Interviewer: What is the target?

Designer: It is tRNA (guanine-N(7)-)-methyltransferase from Eubacteriales. The site consists mostly of loops, with some helical residues alongside. All structures here are computed, and each effect reflects a prediction model's assessment of the interface rather than a measurement.

Interviewer: The target sequence is: MRRRKKKGADLKLLSYTDCVFHENVEEMAGKWHERFGNENPIHIEVGTGKGQFITTLAELNPDKNYIAMEIKEEVLLHAVYKAKEKGLTNILFIWGDVKMLPEYFDVAELARIYVNFCDPWPKNRWAKRRLTHSDFLNIYRRVLDENGEIHFKTDNEKLFEFSLNEIAENDWKLKNISLDLANSNYEENVTTEYEDKFMAQGMKIYRLEAAKRK

The starting design, a 69-residue minibinder, is: GIDDLDLTEEQKEDLRYLVEYLEEMLKRMGKSDEEVKSLMEQYIEEVVESGDDEVESIFSIFMRIIRFQ

Modelled complex:
Amino acid sequence: MRRRKKKGADLKLLSYTDCVFHENVEEMAGKWHERFGNENPIHIEVGTGKGQFITTLAELNPDKNYIAMEIKEEVLLHAVYKAKEKGLTNILFIWGDVKMLPEYFDVAELARIYVNFCDPWPKNRWAKRRLTHSDFLNIYRRVLDENGEIHFKTDNEKLFEFSLNEIAENDWKLKNISLDLANSNYEENVTTEYEDKFMAQGMKIYRLEAAKRK
Amino acid sequence: GIDDLDLTEEQKEDLRYLVEYLEEMLKRMGKSDEEVKSLMEQYIEEVVESGDDEVESIFSIFMRIIRFQ
């Protein structure tokens, strides 16, 4: 059985017809640059949460296009509000499941995928649910362009270890690996709400980039 | 407790695991013993109230509690 969803949040989210996509998103495949009105690179965050990370990136980088994807309507609605408050015009929202990426996008339509603090699914028999499992890595490879990258960070050491092995075993180039992001040289880090909340508690954040091998 | 719930043995094992994992994570976050106990009880209550015994739902409740701390 599924947890009951709040009816008001779904209706309110769908009222943002100018920027929120939920029904028939597959009709957008190959048309996202047209929808943005430019040829700028498109970056996506899968599991965007309340949107601090992706809306901050969109604000800092007006020469890039951003898509925020989230399955939980009440959570995504906060991200929409943040974007509207900032007056952003280079961000769109998908209320949907990351498994649908091959339906929502053409081959090579995206330049970057961000996976931030995804659900760790700590038991081995739940491994297929992890967003860095080979099934998802194959999905990401399909929709990323030839120079495309996955940027991944987590506070979960075991998930990070799994992800390193999975990425290496699936023909990606690992780079910029950090086992303690807060004490690293990575000055360009944009934080999430979750990240800000727990960094002061001595939490280590692990980060990597995975480049598509040509 | 968990043994009294109308769940399969696999589902009970998963819930026990997640309750222990929740305790560990909350302690790493610096929560007091009282806060940890209260949040663990809240987790079990929310699972029961949801009436949803699928692992996705049970884990979703777990993650919501963690993310709101």

What does F59V do in binder helix 3, where phenylalanine lies against target D119, P120, W121 and P122?

Designer: Predicted binding is reduced. Valine keeps only W121, and binder R67 loses its contacts with target F117 and Y194. Valine is probably too short to reach along this loop, so F59 stays.

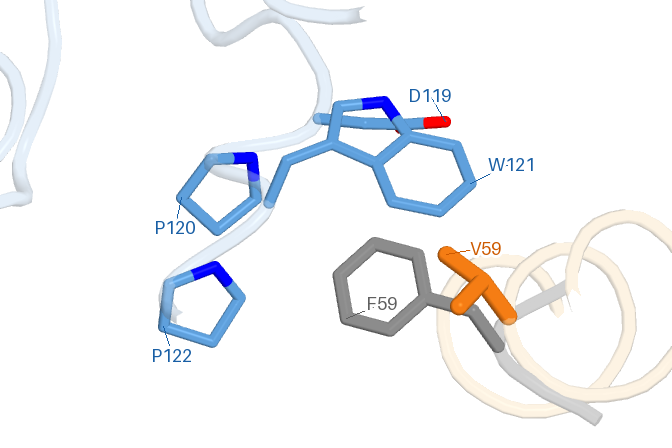
F59V beside target D119, P120, W121 and P122, with the old side chain gray, the new one orange and target residues blue. Dashes in these pictures mark polar contacts in a single prediction; the text follows the consensus of the predictions, so the two can differ.

Interviewer: In helix 1, Y17 rests on target P122 and K123. How does Y17D fare?

Designer: It is predicted to be tolerated, without a gain, and is not kept. Aspartate retains K123 and forms a salt bridge with target R125, but binder E10 and D14 each lose one, so the changes may cancel.

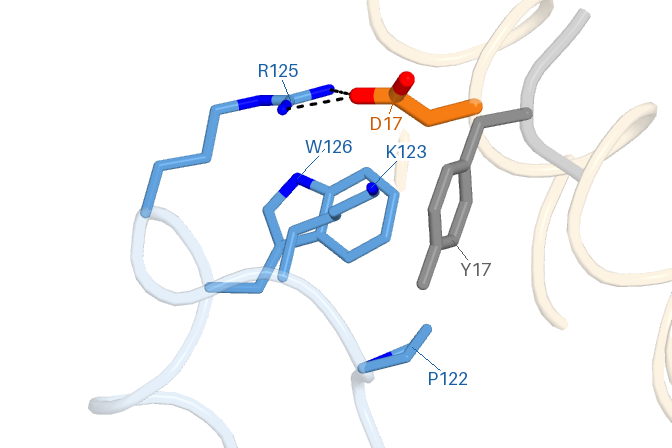
Y17D with target P122, K123, R125 and W126.

Interviewer: What about F59M, replacing the ring that spans target D119 to P122?

Designer: This candidate is predicted to bind better and becomes the best design so far. Methionine touches D119 and W121, while binder V55 gains target W121 and binder Y17 gains target W126. A long, flexible chain may preserve reach while letting other residues settle against the tryptophans.

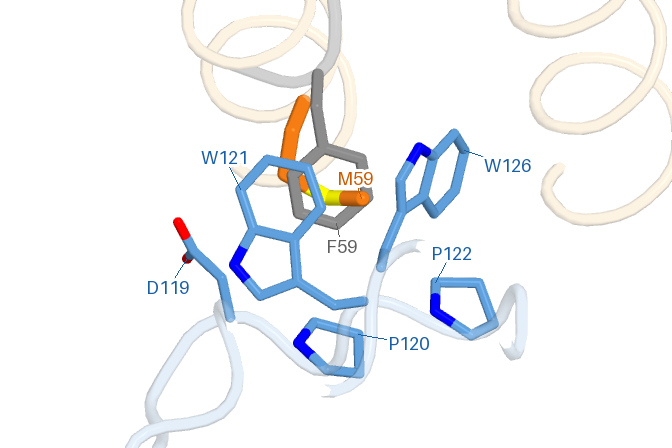
F59M with target D119 to P122 and W126.

Interviewer: In helix 3, R67 hydrogen-bonds to the target's F117 backbone, pairs with D119 and touches Y194. What happens with R67K?

Designer: Predicted binding is unchanged, and arginine stays. Of those contacts, lysine keeps only the backbone bond, suggesting that a long, positive hydrogen-bond donor suffices.

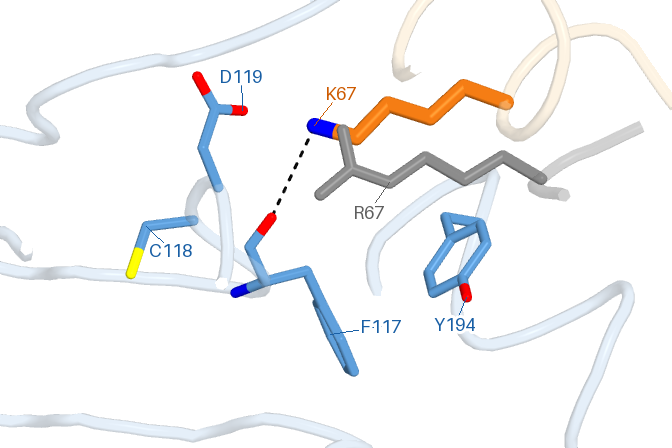
R67K with target F117, C118, D119 and Y194.

Interviewer: With M59 in place, binder Y17 touches target P122, K123 and W126. What does Y17D do here?

Designer: It is predicted to be advantageous and is carried forward with F59M. Aspartate again pairs with target R125, but now the binder shifts, bringing its M59 onto target P120 and its I66 onto target Y194. That added packing may explain why the same substitution fares differently in this background.

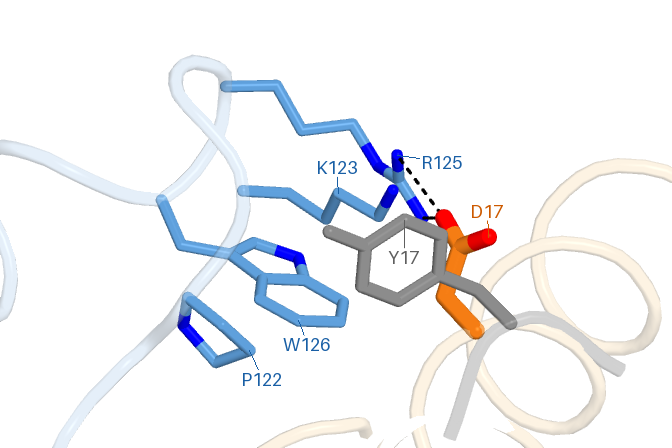
Y17D in the M59 design, with target P122, K123, R125 and W126.

Interviewer: F68, at the end of helix 3, only grazes target K197. And F68Y?

Designer: Predicted binding is greatly reduced. Tyrosine lies against target V75 in a shifted pose, and binder Y21 loses its hydrogen bond to target N156, while binder D14 leaves target W126. The added hydroxyl may favor an arrangement that costs helix 1 these contacts.

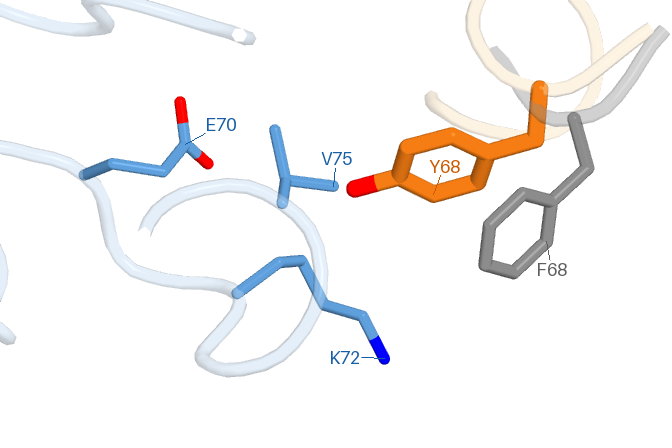
F68Y with target E70, K72 and V75, the old binder laid onto the new pose.

Interviewer: Y21 in helix 1 makes that bond to N156 and sits against target P120 and P122. What about Y21R?

Designer: That candidate is predicted to bind far worse. Arginine retains only P122, and binder M59 also loses P120. Aromatic rings stack well on prolines, so tyrosine probably supplies both a fitting surface and a well-placed hydroxyl.

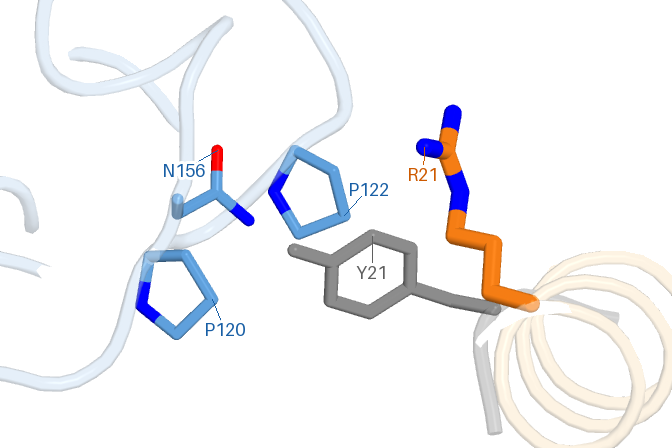
Y21R with target P120, P122 and N156.

Interviewer: I66 in helix 3 leans on target Y194. How does I66H compare?

Designer: It is predicted to be damaging, although histidine keeps that contact and adds hydrogen bonds to Y194 and, through the backbone, target K197. Binder S60 loses its bond to target K72. The contacts don't clearly explain the result, though partly burying a polar ring may be costly.

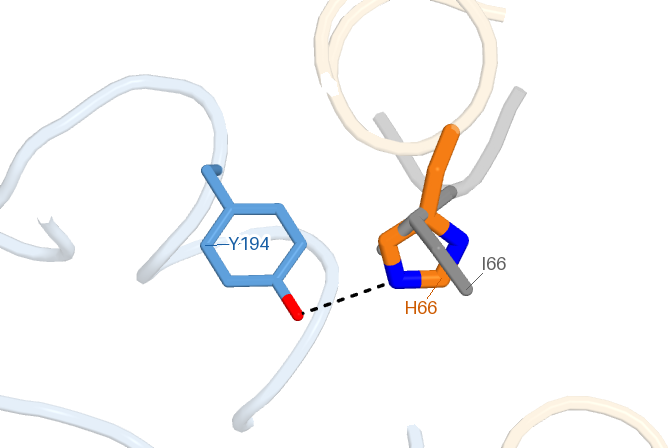
I66H beside target Y194.

Interviewer: Binder M59 now covers target D119, P120 and W121. What follows from M59V?

Designer: Predicted binding is sharply reduced. Valine again reaches only W121, which supports the idea that a short, branched side chain cannot span this surface as methionine or phenylalanine can.

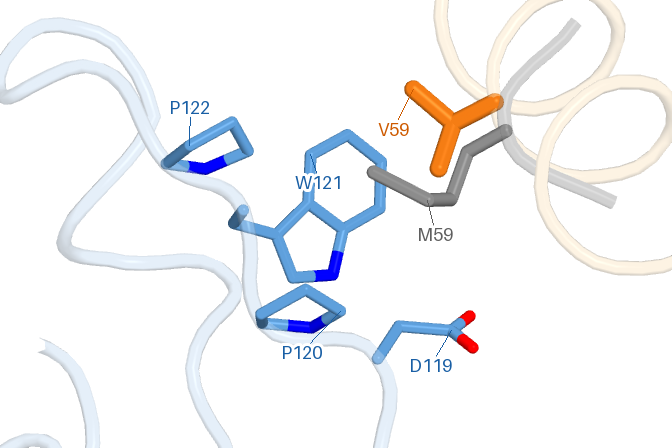
M59V with target D119, P120, W121 and P122.

Interviewer: S50 in helix 2 has no consistent target partner in this design. What does S50N change?

Designer: Predicted binding is about the same, so serine stays. Asparagine reaches target R2, but a contact with the probably mobile end of the chain may be worth little.

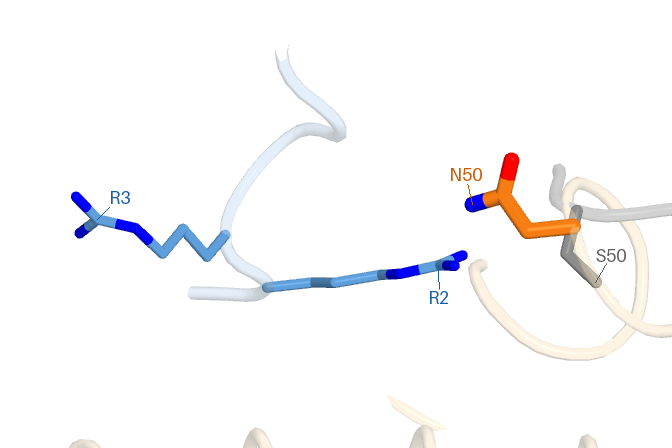
S50N with target R2 and R3.

Interviewer: E56 in helix 3 forms a salt bridge with target R129. What about E56I?

Designer: It is predicted to be severely damaging. Isoleucine sits against target W121 and R129, the pose moves, and binder Y21 loses its bond to target N156. The charge pair probably helps position the binder in a way that nonpolar contact cannot.

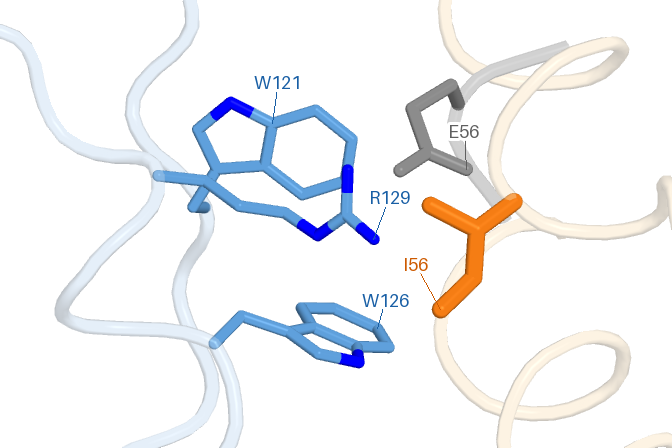
E56I with target W121, W126 and R129.

Interviewer: D14 in helix 1 pairs with target R125 and touches W126, while Q42 in helix 2 makes no lasting target contact. How does D14W/Q42V fare?

Designer: It is predicted to bind far worse, and the binder cannot be placed reliably enough to describe new contacts. Trading a salt bridge for a bulky ring is a plausible cause, but the two substitutions cannot be judged separately.

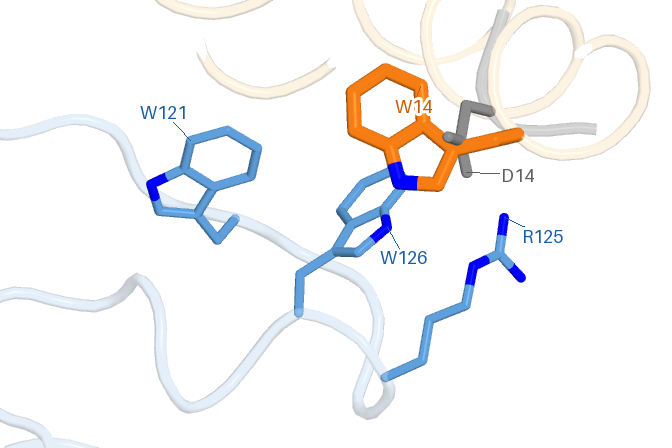
D14W with target W121, R125 and W126.

Interviewer: In helix 3, F62 has no regular contact with the target, and F68 just brushes its K197. What does F62L/F68N do?

Designer: Predicted binding is improved, and both join the best design so far. Leucine still has no regular partner and asparagine only skims K197, so the contacts don't explain the gain. Neither substitution can take the credit alone.

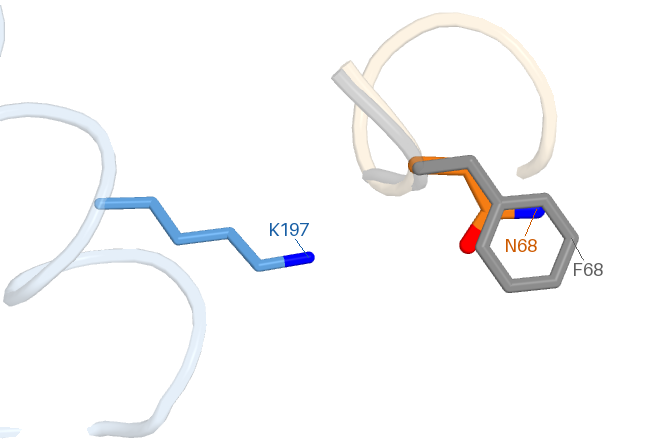
F68N beside target K197.

Interviewer: R28 in helix 1 hydrogen-bonds to the target's D155 backbone and lies against M203. And R28Y?

Designer: It is predicted to be tolerated, with no benefit, so arginine stays. Tyrosine keeps M203 without the hydrogen bond, suggesting that this bond contributes little.

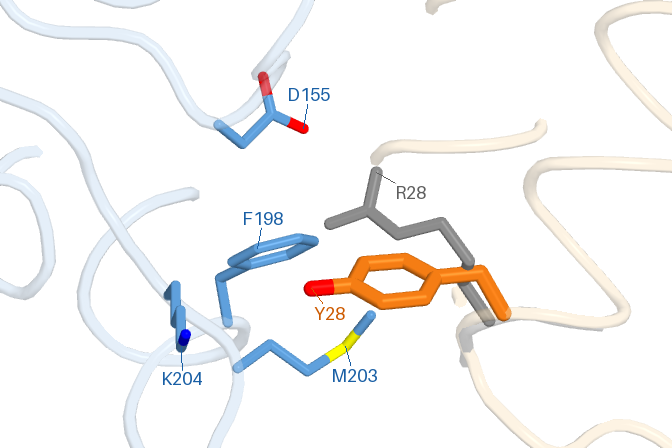
R28Y with target D155, F198, M203 and K204.

Interviewer: D52, in the binder loop before helix 3, makes marginal contact with target R2 and R3. What about D52Q?

Designer: Predicted binding is unchanged, and aspartate stays. Glutamine finds no stable partner, and the negative charge was probably too loosely engaged to matter.

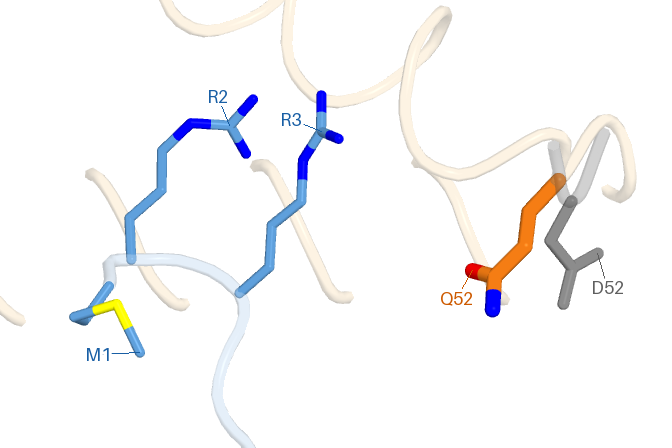
D52Q with target M1, R2 and R3.

Interviewer: Which candidate is best overall?

Designer: The one carrying Y17D/F59M/F62L/F68N. It is predicted to bind far better than the starting design, with a confidently modelled interface.

Its sequence is: GIDDLDLTEEQKEDLRDLVEYLEEMLKRMGKSDEEVKSLMEQYIEEVVESGDDEVESIMSILMRIIRNQ

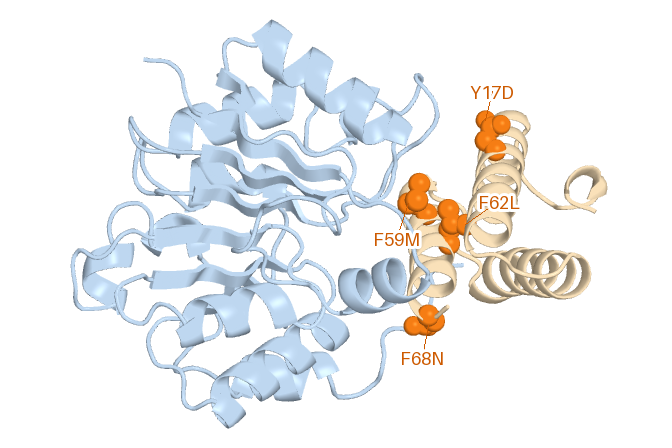
The whole final complex, with the target pale blue, the binder pale orange and side chains that differ from the start as orange spheres.

Interviewer: What does this target want from a binder?

Designer: The predictions favor helices 1 and 3 packed around the target loop from D119 to W126. Binder position 21 suits tyrosine, with its ring on the prolines and a hydrogen bond to target N156. Position 59 suits a long, nonpolar side chain, with methionine ahead of phenylalanine and valine last.

Around that center, they favor acidic residues facing arginines: binder E56 with target R129, and binder D17 with target R125, an advantage seen only with M59 present. Binder D14 probably helps there too. Near target Y194, binder position 66 prefers isoleucine to histidine, and 67 accepts arginine or lysine. L62 and N68 are favored as a pair, while positions 28, 50 and 52 tolerate the alternatives tried.

The predictions argue against valine at 59, arginine at 21, isoleucine at 56, histidine at 66, tyrosine at 68 and the D14W/Q42V pair. Several of these add contacts, so a new contact should be weighed against those it displaces.